# Minibinder edits against an HTH merR-type domain-containing protein

The target was an HTH merR-type domain-containing protein from Alphaproteobacteria.

Target sequence: MASHNSEFYIGTVAEKTGVKVETIRYYEKAGVIRPPIRGENGYRLYSTEHVERLEFVKRCRELGFSLENTSSLLSLSDSHNRTCKQVSEIAEERLNDVCAKIADLRRMEVVLKKYVEACPRNASAECPIISALSDAV

Starting binder: PSEGERKALQRAIYRLAKRLFKEIVRKGKKKGKSKKEIRDELYNLASDLMDFYVKVMGLEIEDLEFYSALFSLAREILNE

Backbone model:
């Protein structure tokens, strides 16, 4: 029961979530989280709901979702009418981006392997990796 | 608001914050407040200054460096 109505100052929220205090404040002003209430001393007090929402936002951002798509996912999560289709479409867009990046990295892996294999560690000063990078304009 | 007005307000707020943060830390240490209590006071003041800035200038992502500088200043002064 304590977790349902716990009250935290922003420094504690930052510790719990790993989100910097300035980012927490920015997210509030941008509407990503609701404004905190003011406690008896006039200071901002955050709830477990704020912490949970910040943790969700952080996970989305770590997966590379834009803030706009993260906000869309939050809106769908807040709605009792949300559908799996709507959430899946947002996630599919991000998945496609990730897959494209993996393909790019695999192409780079192939290129680097060729240069590493062609560059004997005891060879002369003319390194094929340096030569290839030097030809870039 | 113009870029010049935006920067001028940033500088004014940063200078004011620096003076107020130092006073809060000094008074808090004299009263025997914990480091966490003083930190919470600094962060709440920094948050109020950010609210004022946003009210005057609007919310822009490009100002995030200024917001970060303000809260970083609070951390630096707390740890002096």
């Amino acid at each position: 029961m304590a977790s349902h109505n716990s009250e935290f100052y922003i420094g504690t929220v930052a510790e719990k979530t790993g989100v910097k205090v300035e980012t927490i404040r920015y997210y509030e002003k941008a509407g990503v989280i609701r404004p905190p209430i003011r406690g008896e001393n006039g200071y901002r007090l955050y709830s477990t709901e704020h912490v949970e929402r910040l943790e969700f936002v952080k996970r989305c951002r770590e997966l590379g979702f834009s803030l706009e798509n993260t906000s869309s996912l939050l809106s769908l999560s807040d709605s009792h009418n949300r559908t799996c289709k709507q959430v899946s479409e947002i996630a599919e867009e991000r998945l496609n981006d990730v897959c494209a990046k993996i393909a790019d990295l695999r192409r780079m892996e192939v290129v680097l392997k060729k240069y590493v294999e062609a560059c004997p560690r005891n060879a002369s000063a003319e390194c094929p990796i340096i030569s290839a990078l030097s030809d870039a304009v | 608001p113009s870029e010049g007005e935006r920067k001028a307000l940033q500088r004014a707020i940063y200078r004011l914050a620096k003076r107020l943060f130092k006073e809060i830390v000094r008074k808090g240490k004299k009263k025997g407040k914990s480091k966490k209590e003083i930190r919470d006071e600094l962060y709440n003041l920094a948050s109020d200054l950010m609210d004022f800035y946003v009210k005057v200038m609007g919310l822009e992502i490009e100002d995030l460096e200024f917001y970060s500088a303000l809260f970083s200043l609070a951390r630096e002064i707390l740890n002096e």

All structures and binding effects were computed, and none was measured.

## 1. Binder positions 41 and 68

Changing glutamate 41 to methionine and serine 68 to lysine gave a large increase in predicted binding. Met41, in helix 2, lay against target Tyr43 as the glutamate had, and its nonpolar side chain may have suited the ring better. In helix 3, Ser68 had hydrogen-bonded to target Glu22, which Lys68 only grazed, although their charges were complementary. Binder Val54 also drew away from target Lys29. Neither edit could be credited alone, and the mutant became the running best.

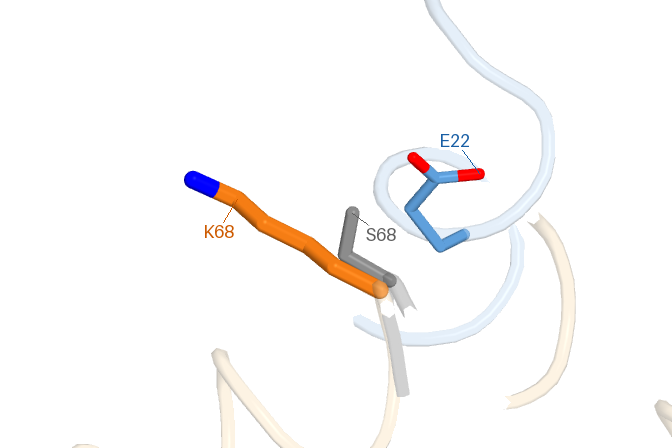
Serine 68 to lysine beside target Glu22, with the old side chain gray, the new one orange and target residues blue. Here and below, any dashes link polar atoms that lie close in one sampled model; the text counts only contacts that most of the models share.

## 2. Binder positions 43 and 68

Together, tyrosine 43 to valine and lysine 68 to tyrosine were very harmful to predicted binding. The binder could no longer be placed reliably. Its Tyr43, in helix 2, had covered target Ile10, Gly11 and Val21, a nonpolar patch that valine was probably too short to fill. Tyr68 also removed a positive charge near target Glu22.

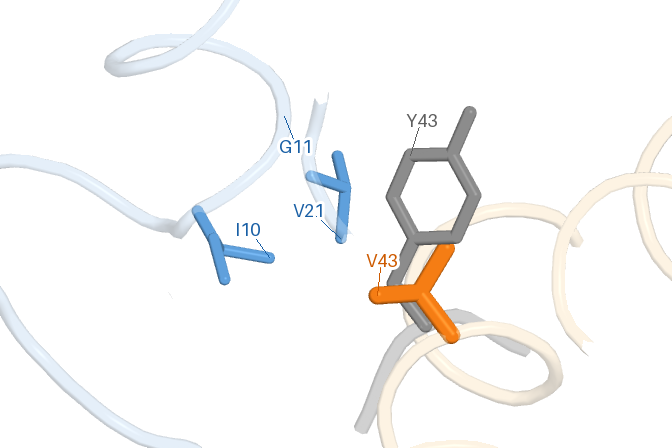
Tyrosine 43 to valine, with target Ile10, Gly11 and Val21.

## 3. Binder positions 39 and 47

With arginine 39 to glutamate and serine 47 to arginine, the mutant was predicted to bind far more loosely than the running best. No dependable complex emerged. In helix 2, Arg39 had formed a salt bridge with target Glu15, and Ser47 had sat against target Arg25 and Arg44. Both edits plausibly brought like charges together.

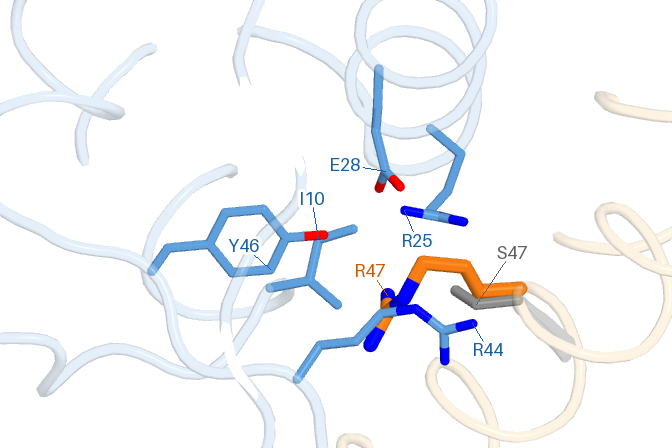
Serine 47 to arginine, overlaid on the earlier pose near target Arg25 and Arg44.

## 4. Binder positions 48 and 64

The pairing of aspartate 48 to tyrosine and leucine 64 to alanine seemed to hurt modelled binding badly. The binder's position became uncertain. Tyrosine lacked the charge with which Asp48, in helix 2, had engaged target Arg38 and Arg44. Alanine offered less surface than Leu64 had presented from helix 3 to target Tyr26. Either loss could have mattered.

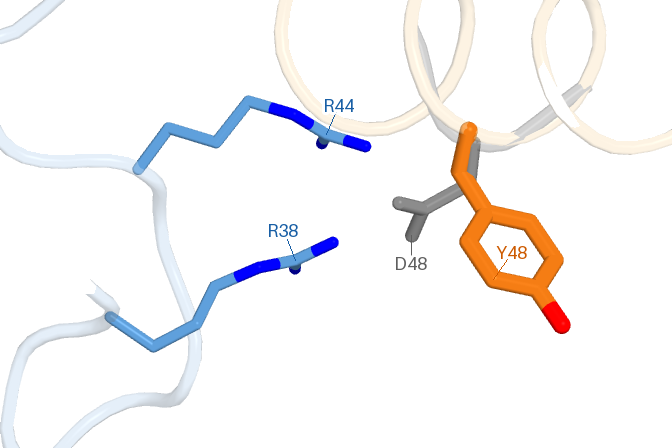
Aspartate 48 to tyrosine, overlaid on the earlier pose with target Arg38 and Arg44.

## 5. Binder positions 40 and 59

The mutant carrying aspartate 40 to glutamate and leucine 59 to isoleucine was a much worse predicted binder than the running best. It had no trustworthy docking arrangement. Asp40, in helix 2, had touched target Tyr9, while Leu59, in the following loop, had nestled against target Tyr26, Lys29 and Ala30. The contacts did not explain such a cost for conservative edits.

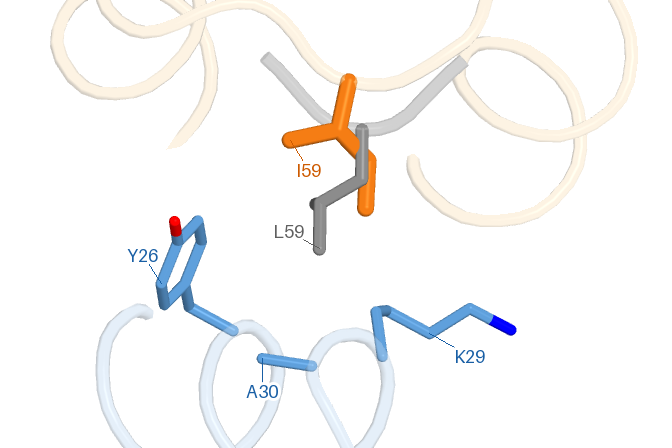
Leucine 59 to isoleucine, overlaid on the earlier pose with target Tyr26, Lys29 and Ala30.

## 6. Binder positions 69 and 75

For predicted binding, alanine 69 to lysine with arginine 75 to aspartate was roughly neutral. Both sites lay in helix 3, and position 69 made no lasting target contact before or after. Asp75 gave up the salt bridge from Arg75 to target Glu22, suggesting that this bridge was dispensable here. The edits were not carried forward.

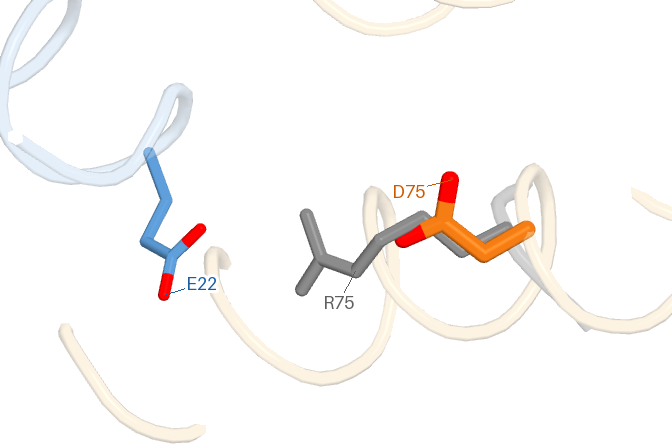
Arginine 75 to aspartate, with target Glu22.

## 7. Binder positions 43 and 51

Predicted binding showed a large decrease with tyrosine 43 to phenylalanine and aspartate 51 to glycine. The complex was not modelled with confidence. Phe43 kept a ring for target Ile10, Gly11 and Val21. Gly51 was the likelier cause, since it removed the carboxylate that had bridged target Arg25, Lys29 and Arg44, and may also have destabilized helix 2.

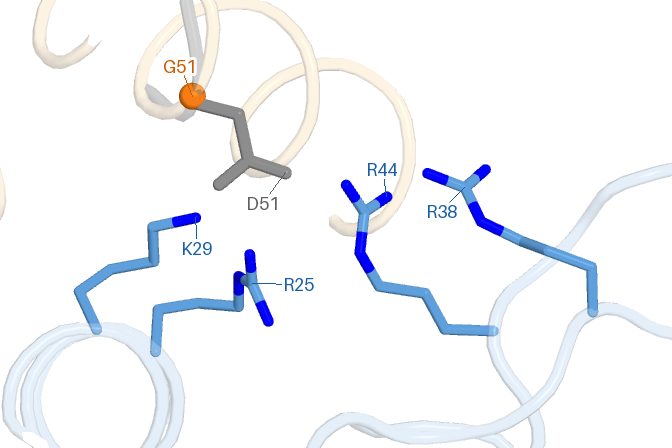
Aspartate 51 to glycine, overlaid on the earlier pose with target Arg25, Lys29, Arg38 and Arg44.

## 8. Binder positions 48 and 67

In the computed ranking, aspartate 48 to glutamate with tyrosine 67 to glutamate was very harmful. The binder's placement was unresolved. Glu48 kept its charge, but its extra length may have fitted target Arg38 and Arg44 poorly. Glu67, in helix 3, put a charge where an aromatic ring had rested on target Tyr26.

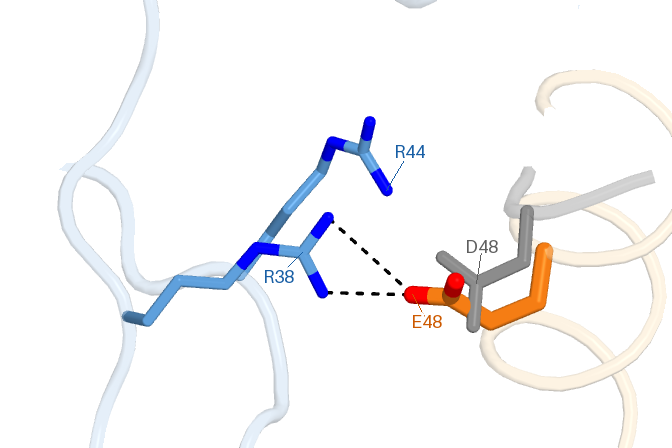
Aspartate 48 to glutamate, with target Arg38 and Arg44.

## 9. Binder positions 47 and 51

Combining serine 47 to tyrosine and aspartate 51 to alanine produced a far looser predicted binder than the running best. No convincing bound structure remained. Tyr47 may have crowded the space by target Arg25 and Arg44. Alanine suits a helix but, like glycine, could not replace the salt bridges from Asp51 to those arginines and target Lys29.

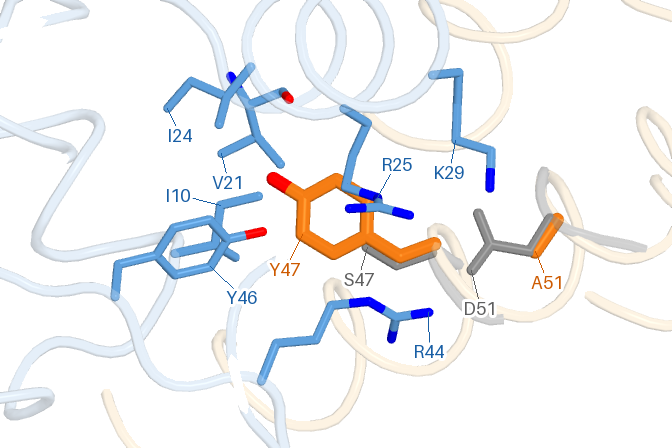
Serine 47 to tyrosine and aspartate 51 to alanine, overlaid on the earlier pose near target Arg25, Lys29 and Arg44.

## 10. Binder positions 47 and 68

Serine 47 to glutamate and lysine 68 to serine appeared to hurt predicted binding severely. The docking was again unreliable. Glutamate's charge should have suited target Arg25 and Arg44, so its poor showing, alongside arginine and tyrosine, suggested limited room at position 47. However, restoring Ser68 near target Glu22 may also have undone some of the first mutant's gain.

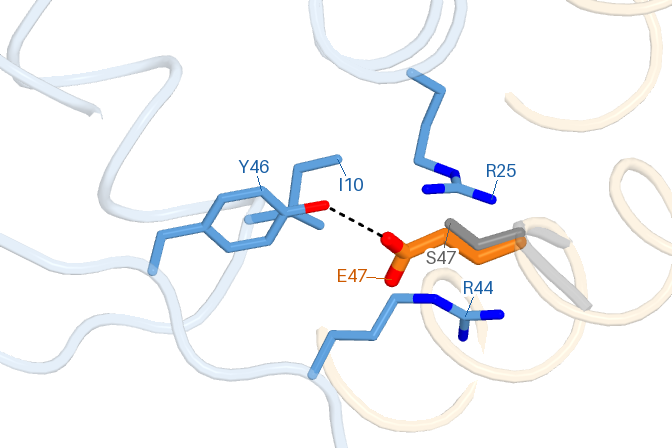
Serine 47 to glutamate, with target Ile10, Arg25, Arg44 and Tyr46.

## 11. Binder positions 39 and 44

The mutant with arginine 39 to methionine and asparagine 44 to tyrosine was predicted to be a much worse binder than the running best. Its orientation on the target was unclear. Met39 could not keep the salt bridge to target Glu15. Asn44, in helix 2, had touched target Tyr43 and hydrogen-bonded to target Arg44, an arrangement that a bulky ring probably disturbed.

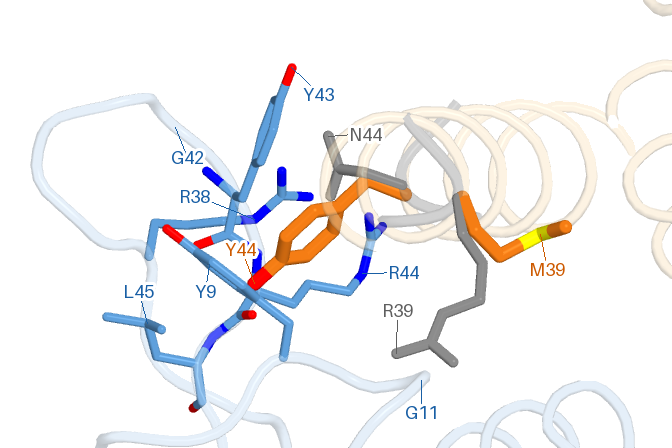
Asparagine 44 to tyrosine and arginine 39 to methionine, overlaid on the earlier pose near target Gly11, Tyr43 and Arg44.

## 12. Binder positions 20 and 44

For predicted binding, leucine 20 to lysine with asparagine 44 to glutamate was beneficial. Position 20, in helix 1, had no steady target contact in either form. Like the asparagine, Glu44 touched target Tyr43 and hydrogen-bonded to target Arg44. It also formed a salt bridge with that arginine, while binder Met50 regained contact with target Tyr26. The added charge pair was the likeliest explanation, though it was not tested alone. This mutant became the running best.

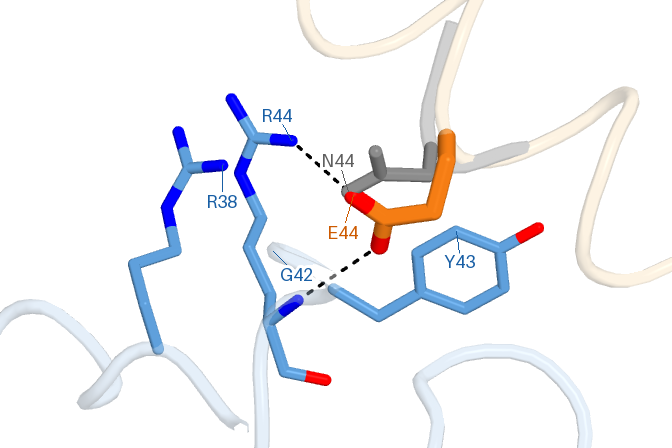
Asparagine 44 to glutamate, with target Arg38, Gly42, Tyr43 and Arg44.

## 13. Binder positions 62 and 64

The edits glutamate 62 to tyrosine and leucine 64 to isoleucine brought a large decrease in predicted binding. In helix 3, Tyr62 newly reached target Tyr26, but Ile64 lost the leucine's contact with it. Binder Met50 and Leu59 also left that ring, and Leu59 separated from target Lys29. The new contact apparently could not make up for the disrupted nonpolar cluster.

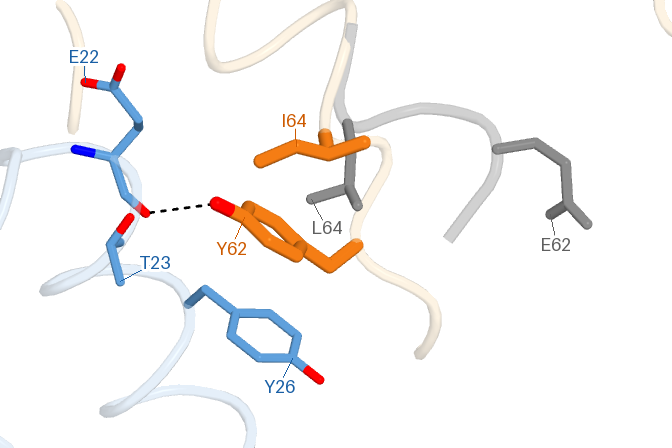
Glutamate 62 to tyrosine and leucine 64 to isoleucine near target Glu22, Thr23 and Tyr26, with the old binder overlaid on the new pose.

## 14. Binder positions 43 and 54

Tyrosine 43 to glutamate with valine 54 to tryptophan was very harmful to modelled binding. No reliable binding mode was found. Glu43 offered a charge to the nonpolar target patch of Ile10, Gly11 and Val21, probably a poor match. Trp54 added considerable bulk in helix 2, where valine had only brushed target Lys29.

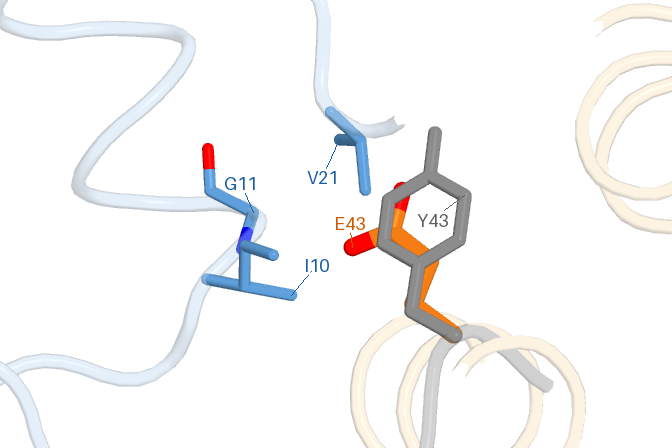
Tyrosine 43 to glutamate, with target Ile10, Gly11 and Val21.

## 15. Binder positions 44 and 75

After glutamate 44 to phenylalanine and arginine 75 to glutamate, the binder was predicted to hold far more loosely than the running best. The complex became uncertain. Phenylalanine's side chain could supply neither the hydrogen bond nor the salt bridge to target Arg44. Glu75 could not pair with target Glu22, but an acid there had been tolerated in mutant 6, making Phe44 the stronger suspect.

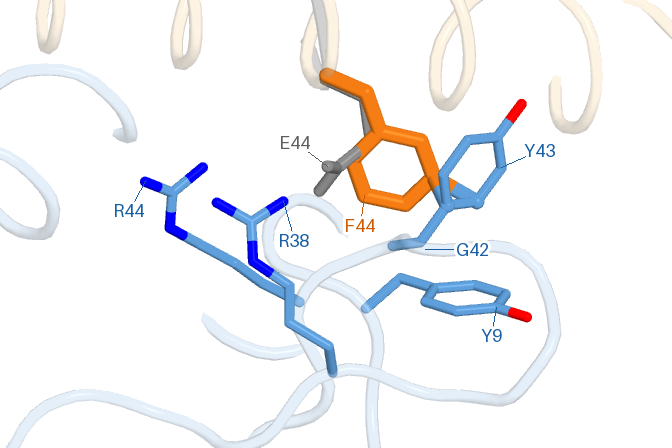
Glutamate 44 to phenylalanine, with target Arg38, Tyr43 and Arg44.

## 16. Binder positions 43 and 64

Tyrosine 43 to phenylalanine and leucine 64 to phenylalanine seemed about neutral for predicted binding. Phe43 still covered target Ile10, Gly11 and Val21, suggesting that the ring mattered more than the hydroxyl, and supporting the suspicion of Gly51 in mutant 7. Phe64 kept target Tyr26 and reached Glu22 and Thr23 beside it, while binder Ile61 returned to that tyrosine. The broader contact brought no clear gain, and the running best stayed unchanged.

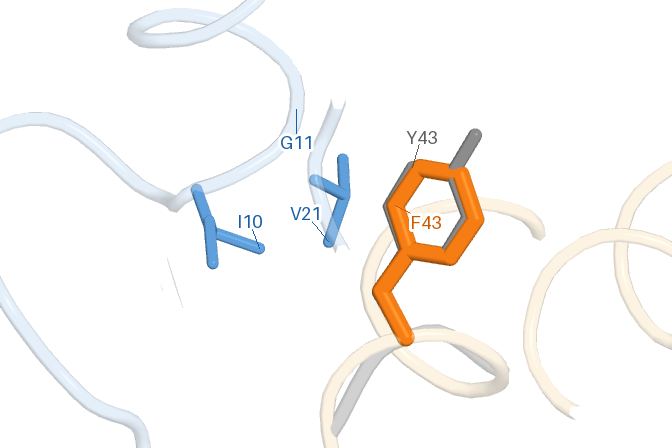
Tyrosine 43 to phenylalanine, with target Ile10, Gly11 and Val21.

## 17. Binder positions 59 and 71

The mutant with leucine 59 to methionine and phenylalanine 71 to tyrosine was a worse predicted binder than the running best. Met59 kept target Tyr26 and Lys29 but lost Ala30. Tyr71, in helix 3, retained target Val21, Glu22 and Arg25 and added a hydrogen bond to the arginine. Elsewhere, binder Ser47 gained a backbone hydrogen bond to target Arg25, Val54 met target Lys29, and Met50 left target Tyr26. The lost nonpolar contacts may have outweighed the additions.

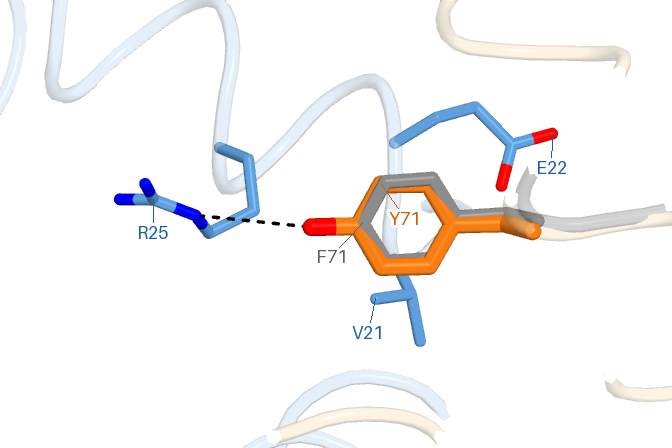
Phenylalanine 71 to tyrosine, with target Val21, Glu22 and Arg25.

## 18. Binder positions 36 and 39

For predicted binding, lysine 36 to phenylalanine with arginine 39 to methionine was detrimental. In helix 2, Lys36 had only skimmed target Glu15, whereas Arg39 had formed a salt bridge with it and lain against target Gly11. Neither replacement held a target contact, although binder Ile61 picked up target Tyr26. The lost bridge probably accounted for the decline. The complex survived with Met39, which pointed to Tyr44 as the larger problem in mutant 11.

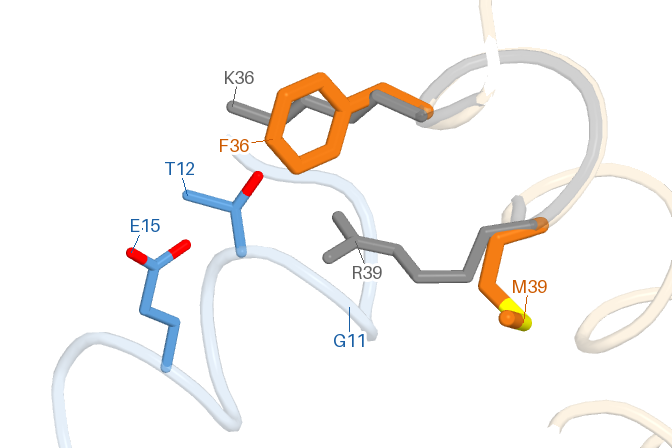
Arginine 39 to methionine and lysine 36 to phenylalanine, with target Gly11, Thr12 and Glu15.

## 19. Binder positions 39 and 50

Arginine 39 to histidine with methionine 50 to phenylalanine caused a large decrease in predicted binding. The binder had no well-defined placement. Histidine, shorter and mostly uncharged, was unlikely to keep the bridge to target Glu15. In helix 2, a rigid ring may not have fitted where flexible Met50 had lain against target Arg25 and Tyr26.

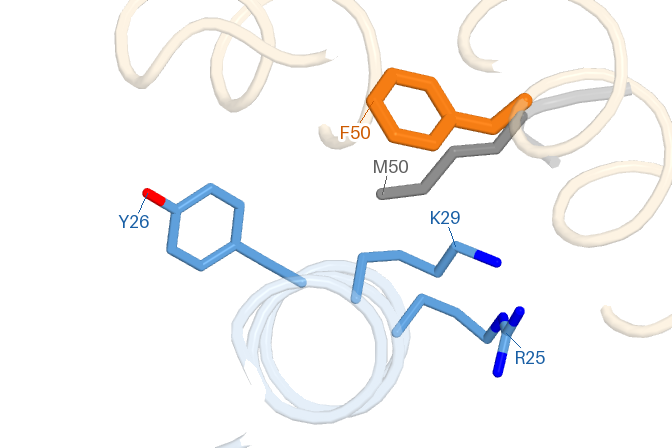
Methionine 50 to phenylalanine, overlaid on the earlier pose with target Arg25, Tyr26 and Lys29.

## The resulting design

Mutant 12 was the best overall, with a confidently modelled interface and far better predicted binding than the start. It carried leucine 20 to lysine, glutamate 41 to methionine, asparagine 44 to glutamate and serine 68 to lysine.

Final binder: PSEGERKALQRAIYRLAKRKFKEIVRKGKKKGKSKKEIRDMLYELASDLMDFYVKVMGLEIEDLEFYKALFSLAREILNE

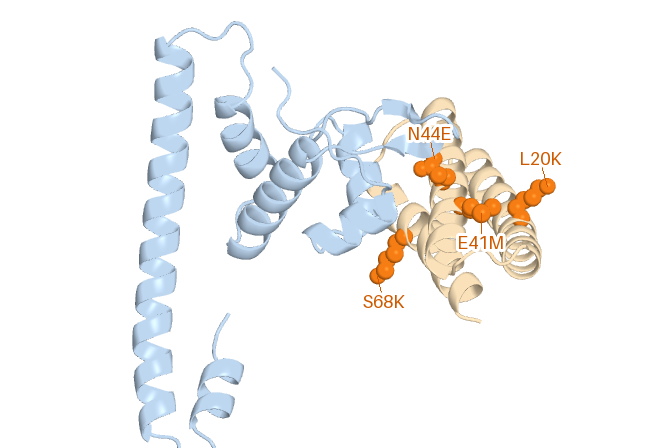
The final complex, with the target pale blue, the binder pale orange and side chains differing from the start as orange spheres.

## What the predictions favored

Every edit came paired with another, so preferences at single positions remained inferences. The predictions favored an acidic face on helix 2, with Glu44, Asp48 and Asp51 meeting the target's basic cluster of Arg25, Lys29, Arg38 and Arg44. Among these acids, they favored a small serine at position 47. Arg39 supplied the positive partner for target Glu15, whereas the bridge from Arg75 to target Glu22 appeared optional.

The preferred nonpolar contacts were an aromatic ring at binder position 43 over target Ile10, Gly11 and Val21, Phe71 beside target Val21 and Arg25, and Met50, Leu59, Leu64 and Tyr67 around target Tyr26. Phenylalanine was also tolerated at 64. Met41 and Lys68 were favored as a pair.

The predictions argued against rings at binder positions 44, 48 and 50, larger side chains at 47, removing the charge at 39 or 51, and small or charged residues at 43. They also advised caution around target Tyr26, where even exchanging a binder leucine for isoleucine accompanied large predicted losses.